Q: The target is the chemotaxis protein CheW from Betaproteobacteria: MAEFKPRGLVVWTLGPLRCALRVGVVERVVPAMELTPLPHAPGSVSGIVNVQGRVIAVIDMRARFGLPERDLQLGDQMLLAHTARRWIGFFVDAVQGVVDEPDQAMVPASDIGAPMSSIAGVVKLADGLILIQDLDRLLSGDEELDLDAALAEHES

The starting minibinder is: GAKEKFEKILEEFRKTGDVKLFFEKLDEVYTDYMRKRKLTPEFFKLFDEVLEAFVDVAEERRRRQ

A model of the two together, with the target as the first chain:
């Protein structure tokens, strides 16, 4: 466990999946909002939002996990988080809270580009499993380049 | 079905302890079922069960070291 980092896991749900992010990468949780389309963005990107002047790409996490597409519902939330490259956002069904990260988290090495490739660990808590996500593994190198190009076009 | 495939992956992990291979094969099964539009509630129940078993086996192996 790195002693210099904020401790805890922010737990969220998406359909039948229960996932988490380490607290240190979470910037904010906000109510879900409508997106602006981003022409030429990779298919994994649902669109963008502007938060206090920052243009943030919103990732389609339901599509990533093969879950049925659904319209925004009352109570849906958006997580704003930071990767090594940028702020990103994604819709979640709900944020359940913050739990302590267990000492025995399993951390698999995984390849980028597959549905399960963003899993940084699996933890078993008293109330079930949690899939810890590594946001730096969400987009492939090609998708990152496509996103950069699409964002640059949006600014011009 | 999914149960048979997950049981095979778990059995291989019990023998080898290869975490990377376990997740590679788990991902192959998940992707196959996603492509076939067969990510049903039963699939996710089995998916949770295999991951719980994986954690238990991994813990048991770690304690032997």

A: All structures and binding effects here are computed rather than measured, and may be mistaken.

Q: Say whether F44Y raises predicted binding.

A: It doesn't; it lowers it sharply. Phe44, in the binder's third helix, rests against the target's Pro16, Leu17 and Leu67. The added hydroxyl may be awkward in this greasy patch, but the mutant has no reliable pose to show why.

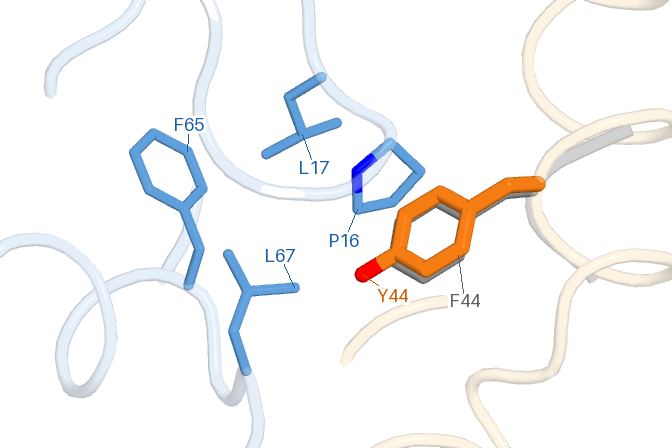
F44Y beside target Pro16, Leu17, Phe65 and Leu67, with the old side chain gray, the new one orange and target residues blue. In every panel, a dashed line is a polar contact in that particular model; only those that persist from model to model count as bonds in the text.

Q: Before I order D48I, is it expected to hurt binding?

A: No, it should help. Asp48, in the third helix, only grazes target Leu129, whereas isoleucine packs against it, plausibly a better match for a hydrophobic neighbor. Other contacts shift too, with binder Phe47 reaching target Leu17. This mutant becomes the reference.

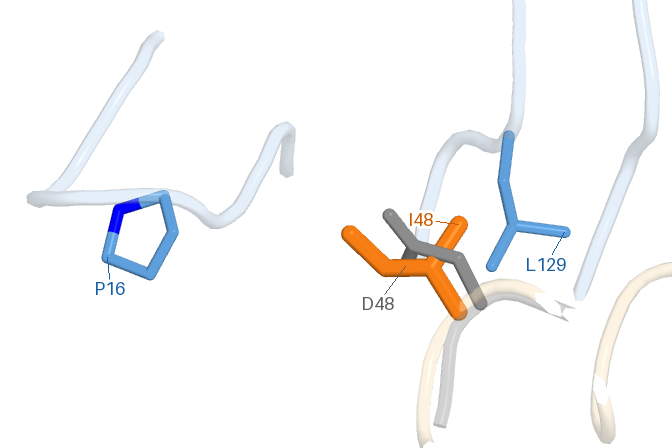
D48I with target Pro16 and Leu129.

Q: Compare E24S+F44M+E52A with the reference: which is predicted to bind more tightly?

A: The reference. In the second helix, Ser24 gives up glutamate's contact with target Ile112. Met44 loses target Leu67, and Ala52, in the third helix, hardly reaches target Lys124 and Leu129. Any of these losses could be responsible.

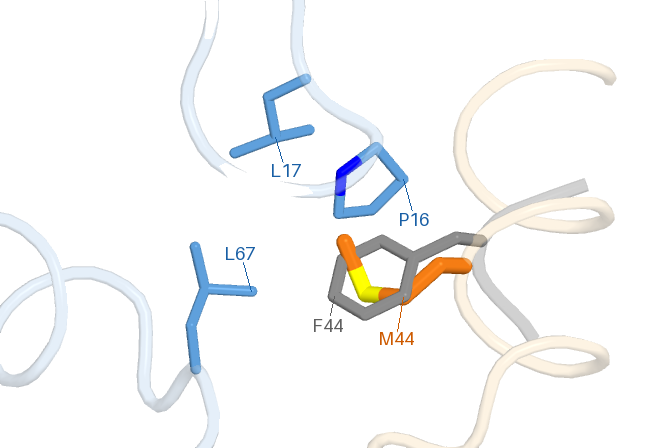
F44M with target Pro16, Leu17 and Leu67.

Q: Suppose someone swaps in E52Q. Would that be an upgrade?

A: No, a large predicted downgrade. Binder Glu52 lies against target Lys124 and Leu129. Glutamine is similar in size, so the negative charge near the lysine may matter, though the mutant cannot be placed with confidence.

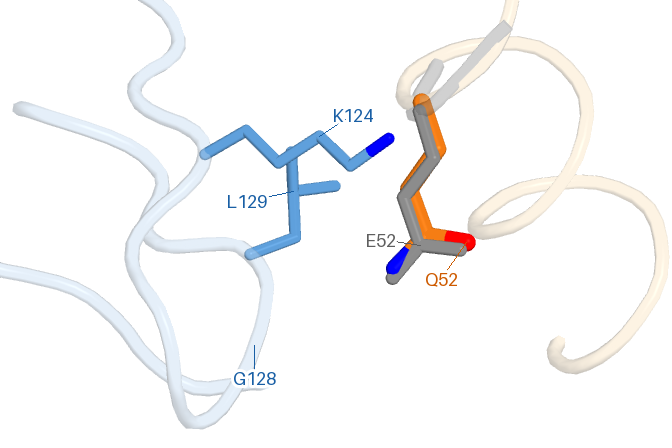
E52Q with target Lys124, Gly128 and Leu129.

Q: Is V19F+L39M+F44Y harmful or helpful?

A: Neither, by prediction, so the reference stays. Val19, in the second helix, skims target Val107 and Pro108, while Phe19 meets Met106. Met39, in the binder's loop, keeps leucine's contact with target Gly66. Tyr44 loses target Leu17 but hydrogen-bonds to the backbone of Phe65, Gly66 and Leu67. Tyrosine can therefore fit here, though whether D48I or the accompanying mutations allow it is unresolved.

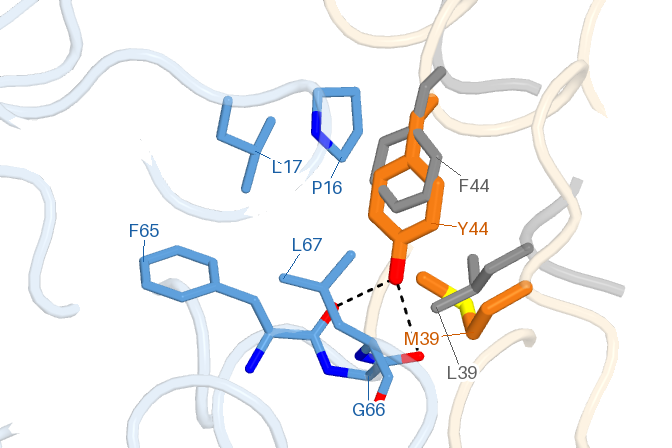
F44Y and L39M with target Pro16, Leu17, Phe65, Gly66 and Leu67.

Q: Tell me what F54K+V55I+D56K does to predicted affinity.

A: It lowers it greatly, leaving no trustworthy pose. In the reference's third helix, Phe54 touches target Val107, Val55 touches Val122, and Asp56 forms a salt bridge with Lys124. The new lysines could disrupt both packing and charge pairing, but no mutation is isolated.

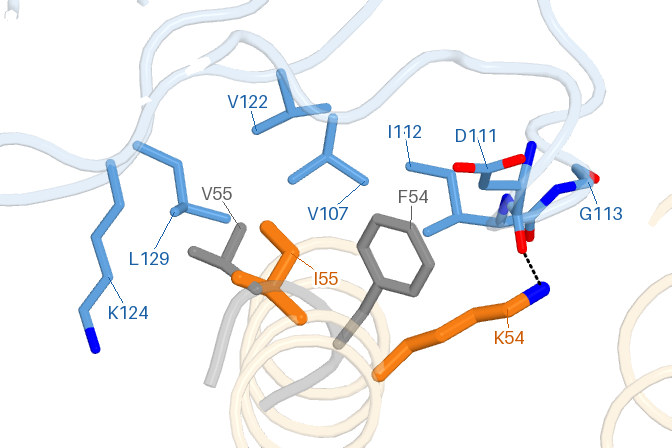
V55I and F54K with target residues including Val107, Val122 and Lys124.

Q: Say whether Y30F raises computed binding.

A: It doesn't; binding falls steeply. In the second helix, either ring packs against target Phe65, Pro115 and Met116, but only tyrosine hydrogen-bonds to the Phe65 backbone. That bond probably anchors the helix, since the binder's Leu26 and Phe54 also lose contacts.

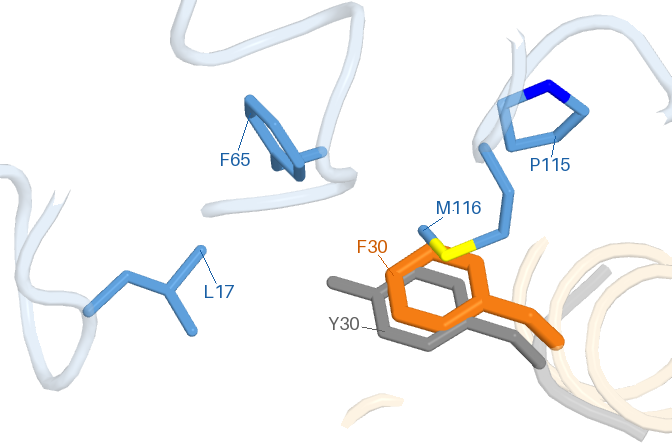
Y30F with target Leu17, Phe65, Pro115 and Met116.

Q: Before D27S goes on the order sheet, is it predicted to hurt?

A: No, it helps, and becomes the reference. Asp27, in the second helix, touches target Met116 and hydrogen-bonds to its backbone. Serine bonds to the Gly113 backbone instead, and binder Phe54 gains target Val122. A small, uncharged side chain may sit more comfortably against this target loop.

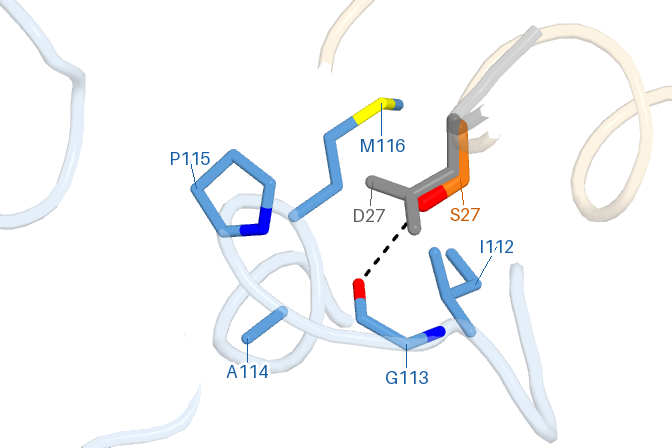
D27S with the target loop from Ile112 to Met116.

Q: Which should bind more tightly, V55Q or the reference?

A: The reference, by a wide predicted margin. Binder Val55 nestles among target Val107, Val122 and Lys124. Glutamine keeps Lys124 and bonds to the Val122 backbone, but loses the packing on both valines, while binder Phe23 and Phe54 also shed contacts. The new bond apparently cannot repay the hydrophobic loss.

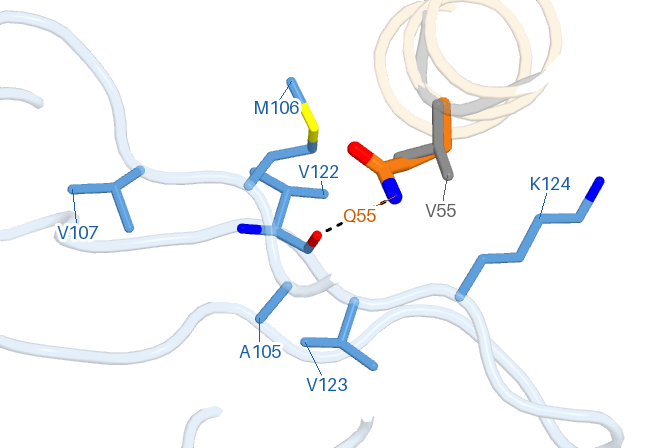
V55Q with target residues including Val107, Val122 and Lys124.

Q: Would swapping in T31S+V57A+A58V be an upgrade?

A: Yes, a predicted upgrade, and all three carry forward. In the second helix, Ser31 drops threonine's bond to the target Ala114 backbone and just brushes Pro115. In the third, position 57 has no lasting target contact either way, and Val58 meets target Val107 as alanine does. Valine may fill that space better, but the contacts don't settle the cause.

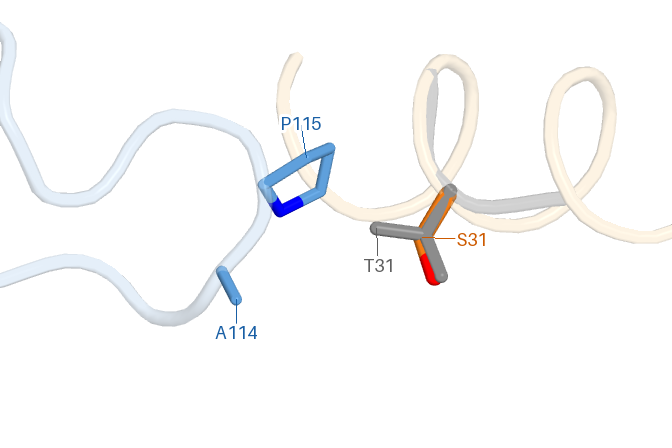
T31S with target Ala114 and Pro115.

Q: Is F44E harmful or helpful?

A: Harmful, according to the prediction. Binder Glu44 keeps target Pro16 but loses Leu17 and Leu67. A charged side chain is probably a poor cover for those leucines.

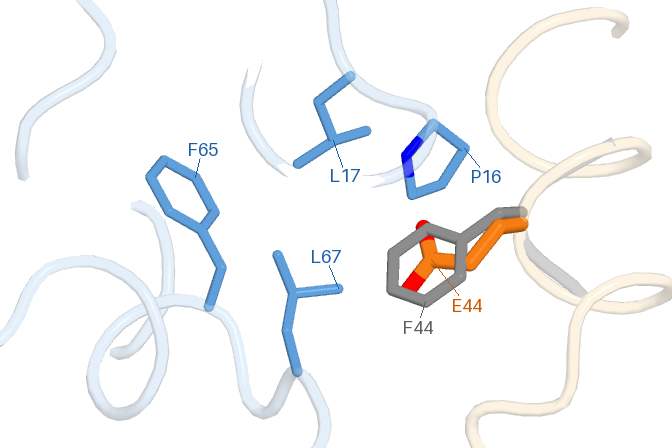
F44E with target Pro16, Leu17, Phe65 and Leu67.

Q: What does L26H+M34P+F47V do to modelled affinity?

A: It lowers it drastically, and no dependable pose emerges. In the reference, binder Leu26 and Phe47 both touch target Met116, Phe47 also meets Leu17, and binder Met34 covers target Gly66 and Pro115. Proline could distort the second helix and the other mutations could loosen packing, but their shares are unknown.

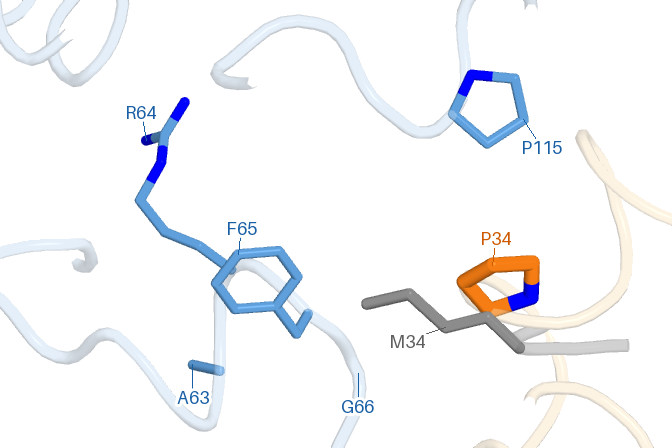
M34P with target residues including Phe65, Gly66 and Pro115.

Q: Say whether S27A+F54H+D56P raises predicted binding.

A: It doesn't; it lowers it severely. Binder Ala27 trades the bond to target Gly113 for packing on Ile112 and Met116. His54 lets go of target Val107 and Val122, while Pro56 removes the Lys124 salt bridge and may kink the third helix. The damage cannot be pinned on one mutation.

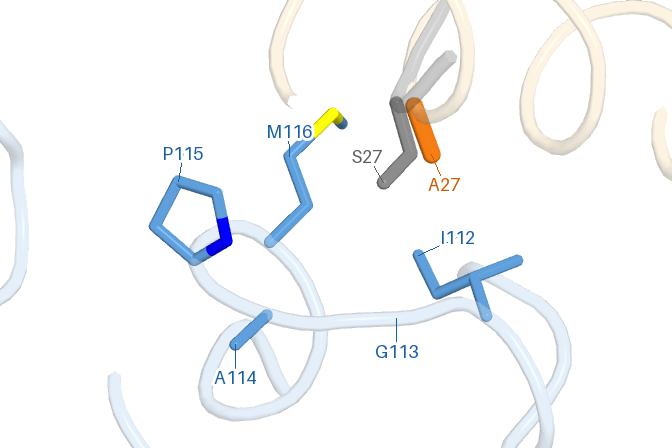
S27A with the target loop from Ile112 to Met116.

Q: Before I order L26A, is binding expected to suffer?

A: No, it looks essentially neutral, and the reference stands. Binder Ala26 scarcely reaches target Met116, where leucine packs, and binder Tyr30 loses that contact too. These contacts seem dispensable, perhaps because binder Phe47 still meets the methionine.

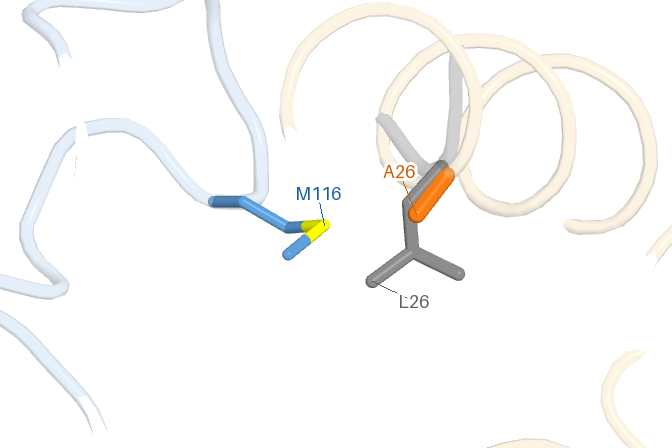
L26A with target Met116.

Q: Compare K20H with the reference: which binds more tightly in the prediction?

A: Neither; they look equivalent, so lysine stays. Lys20, in the second helix, leans on target Ser110. Histidine bonds to that residue's backbone and touches Asp111, apparently an even exchange.

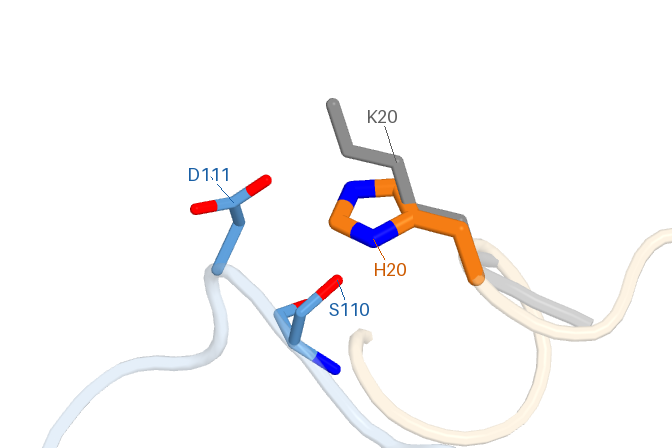
K20H with target Ser110 and Asp111.

Q: Suppose someone swaps in V19I. Is that an upgrade?

A: No, a predicted wash, and it is not kept. Binder Ile19 packs against target Val107, which valine only skims, but the extra contact seems to add little.

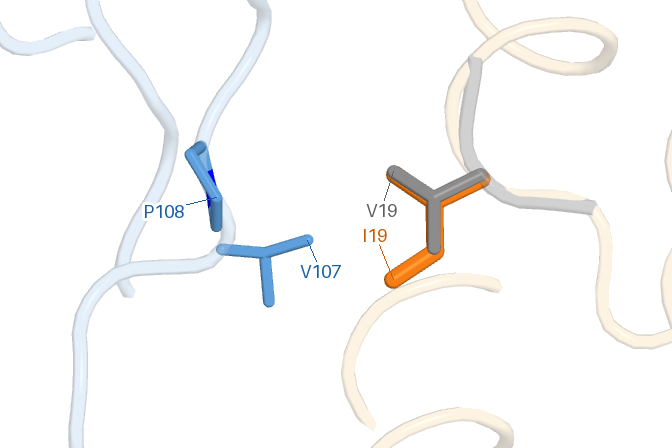
V19I with target Val107 and Pro108.

Q: Which design comes out best?

A: The one carrying D27S+T31S+D48I+V57A+A58V, which has a confidently modelled interface and is predicted to bind far better than the start: GAKEKFEKILEEFRKTGDVKLFFEKLSEVYSDYMRKRKLTPEFFKLFIEVLEAFVDAVEERRRRQ

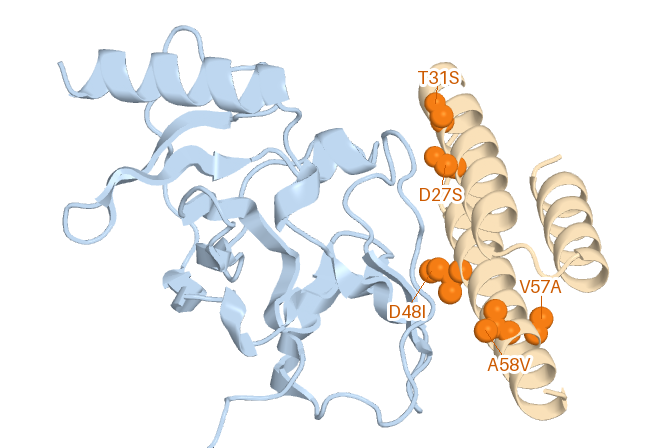
The final complex, with the target pale blue, the binder pale orange and side chains that differ from the start as orange spheres.

Q: What does this target want from a binder?

A: The predictions favor broad hydrophobic coverage with a few polar anchors. On the binder's third helix, that means Phe44 over target Pro16, Leu17 and Leu67, Ile48 on Leu129, and nonpolar Val55 near Val107 and Val122. Binder Phe23, Met34, Phe47, Leu51, Phe54 and Val58 extend the packing, though none is tested alone.

The favored polar residues are binder Tyr30 and Ser27, bonding to the target backbone at Phe65 and Gly113, and acidic Glu52 beside target Lys124. Binder Asp56 pairs with that lysine too, though it is only changed in combinations. Binder positions 19, 20 and 26 tolerate the single mutations tried.

The predictions argue against removing the hydroxyl at binder position 30, neutralizing 52, or putting glutamate at 44 or glutamine at 55. Tyrosine at 44 depends on its context, and both mutants with a proline in a helix fare badly.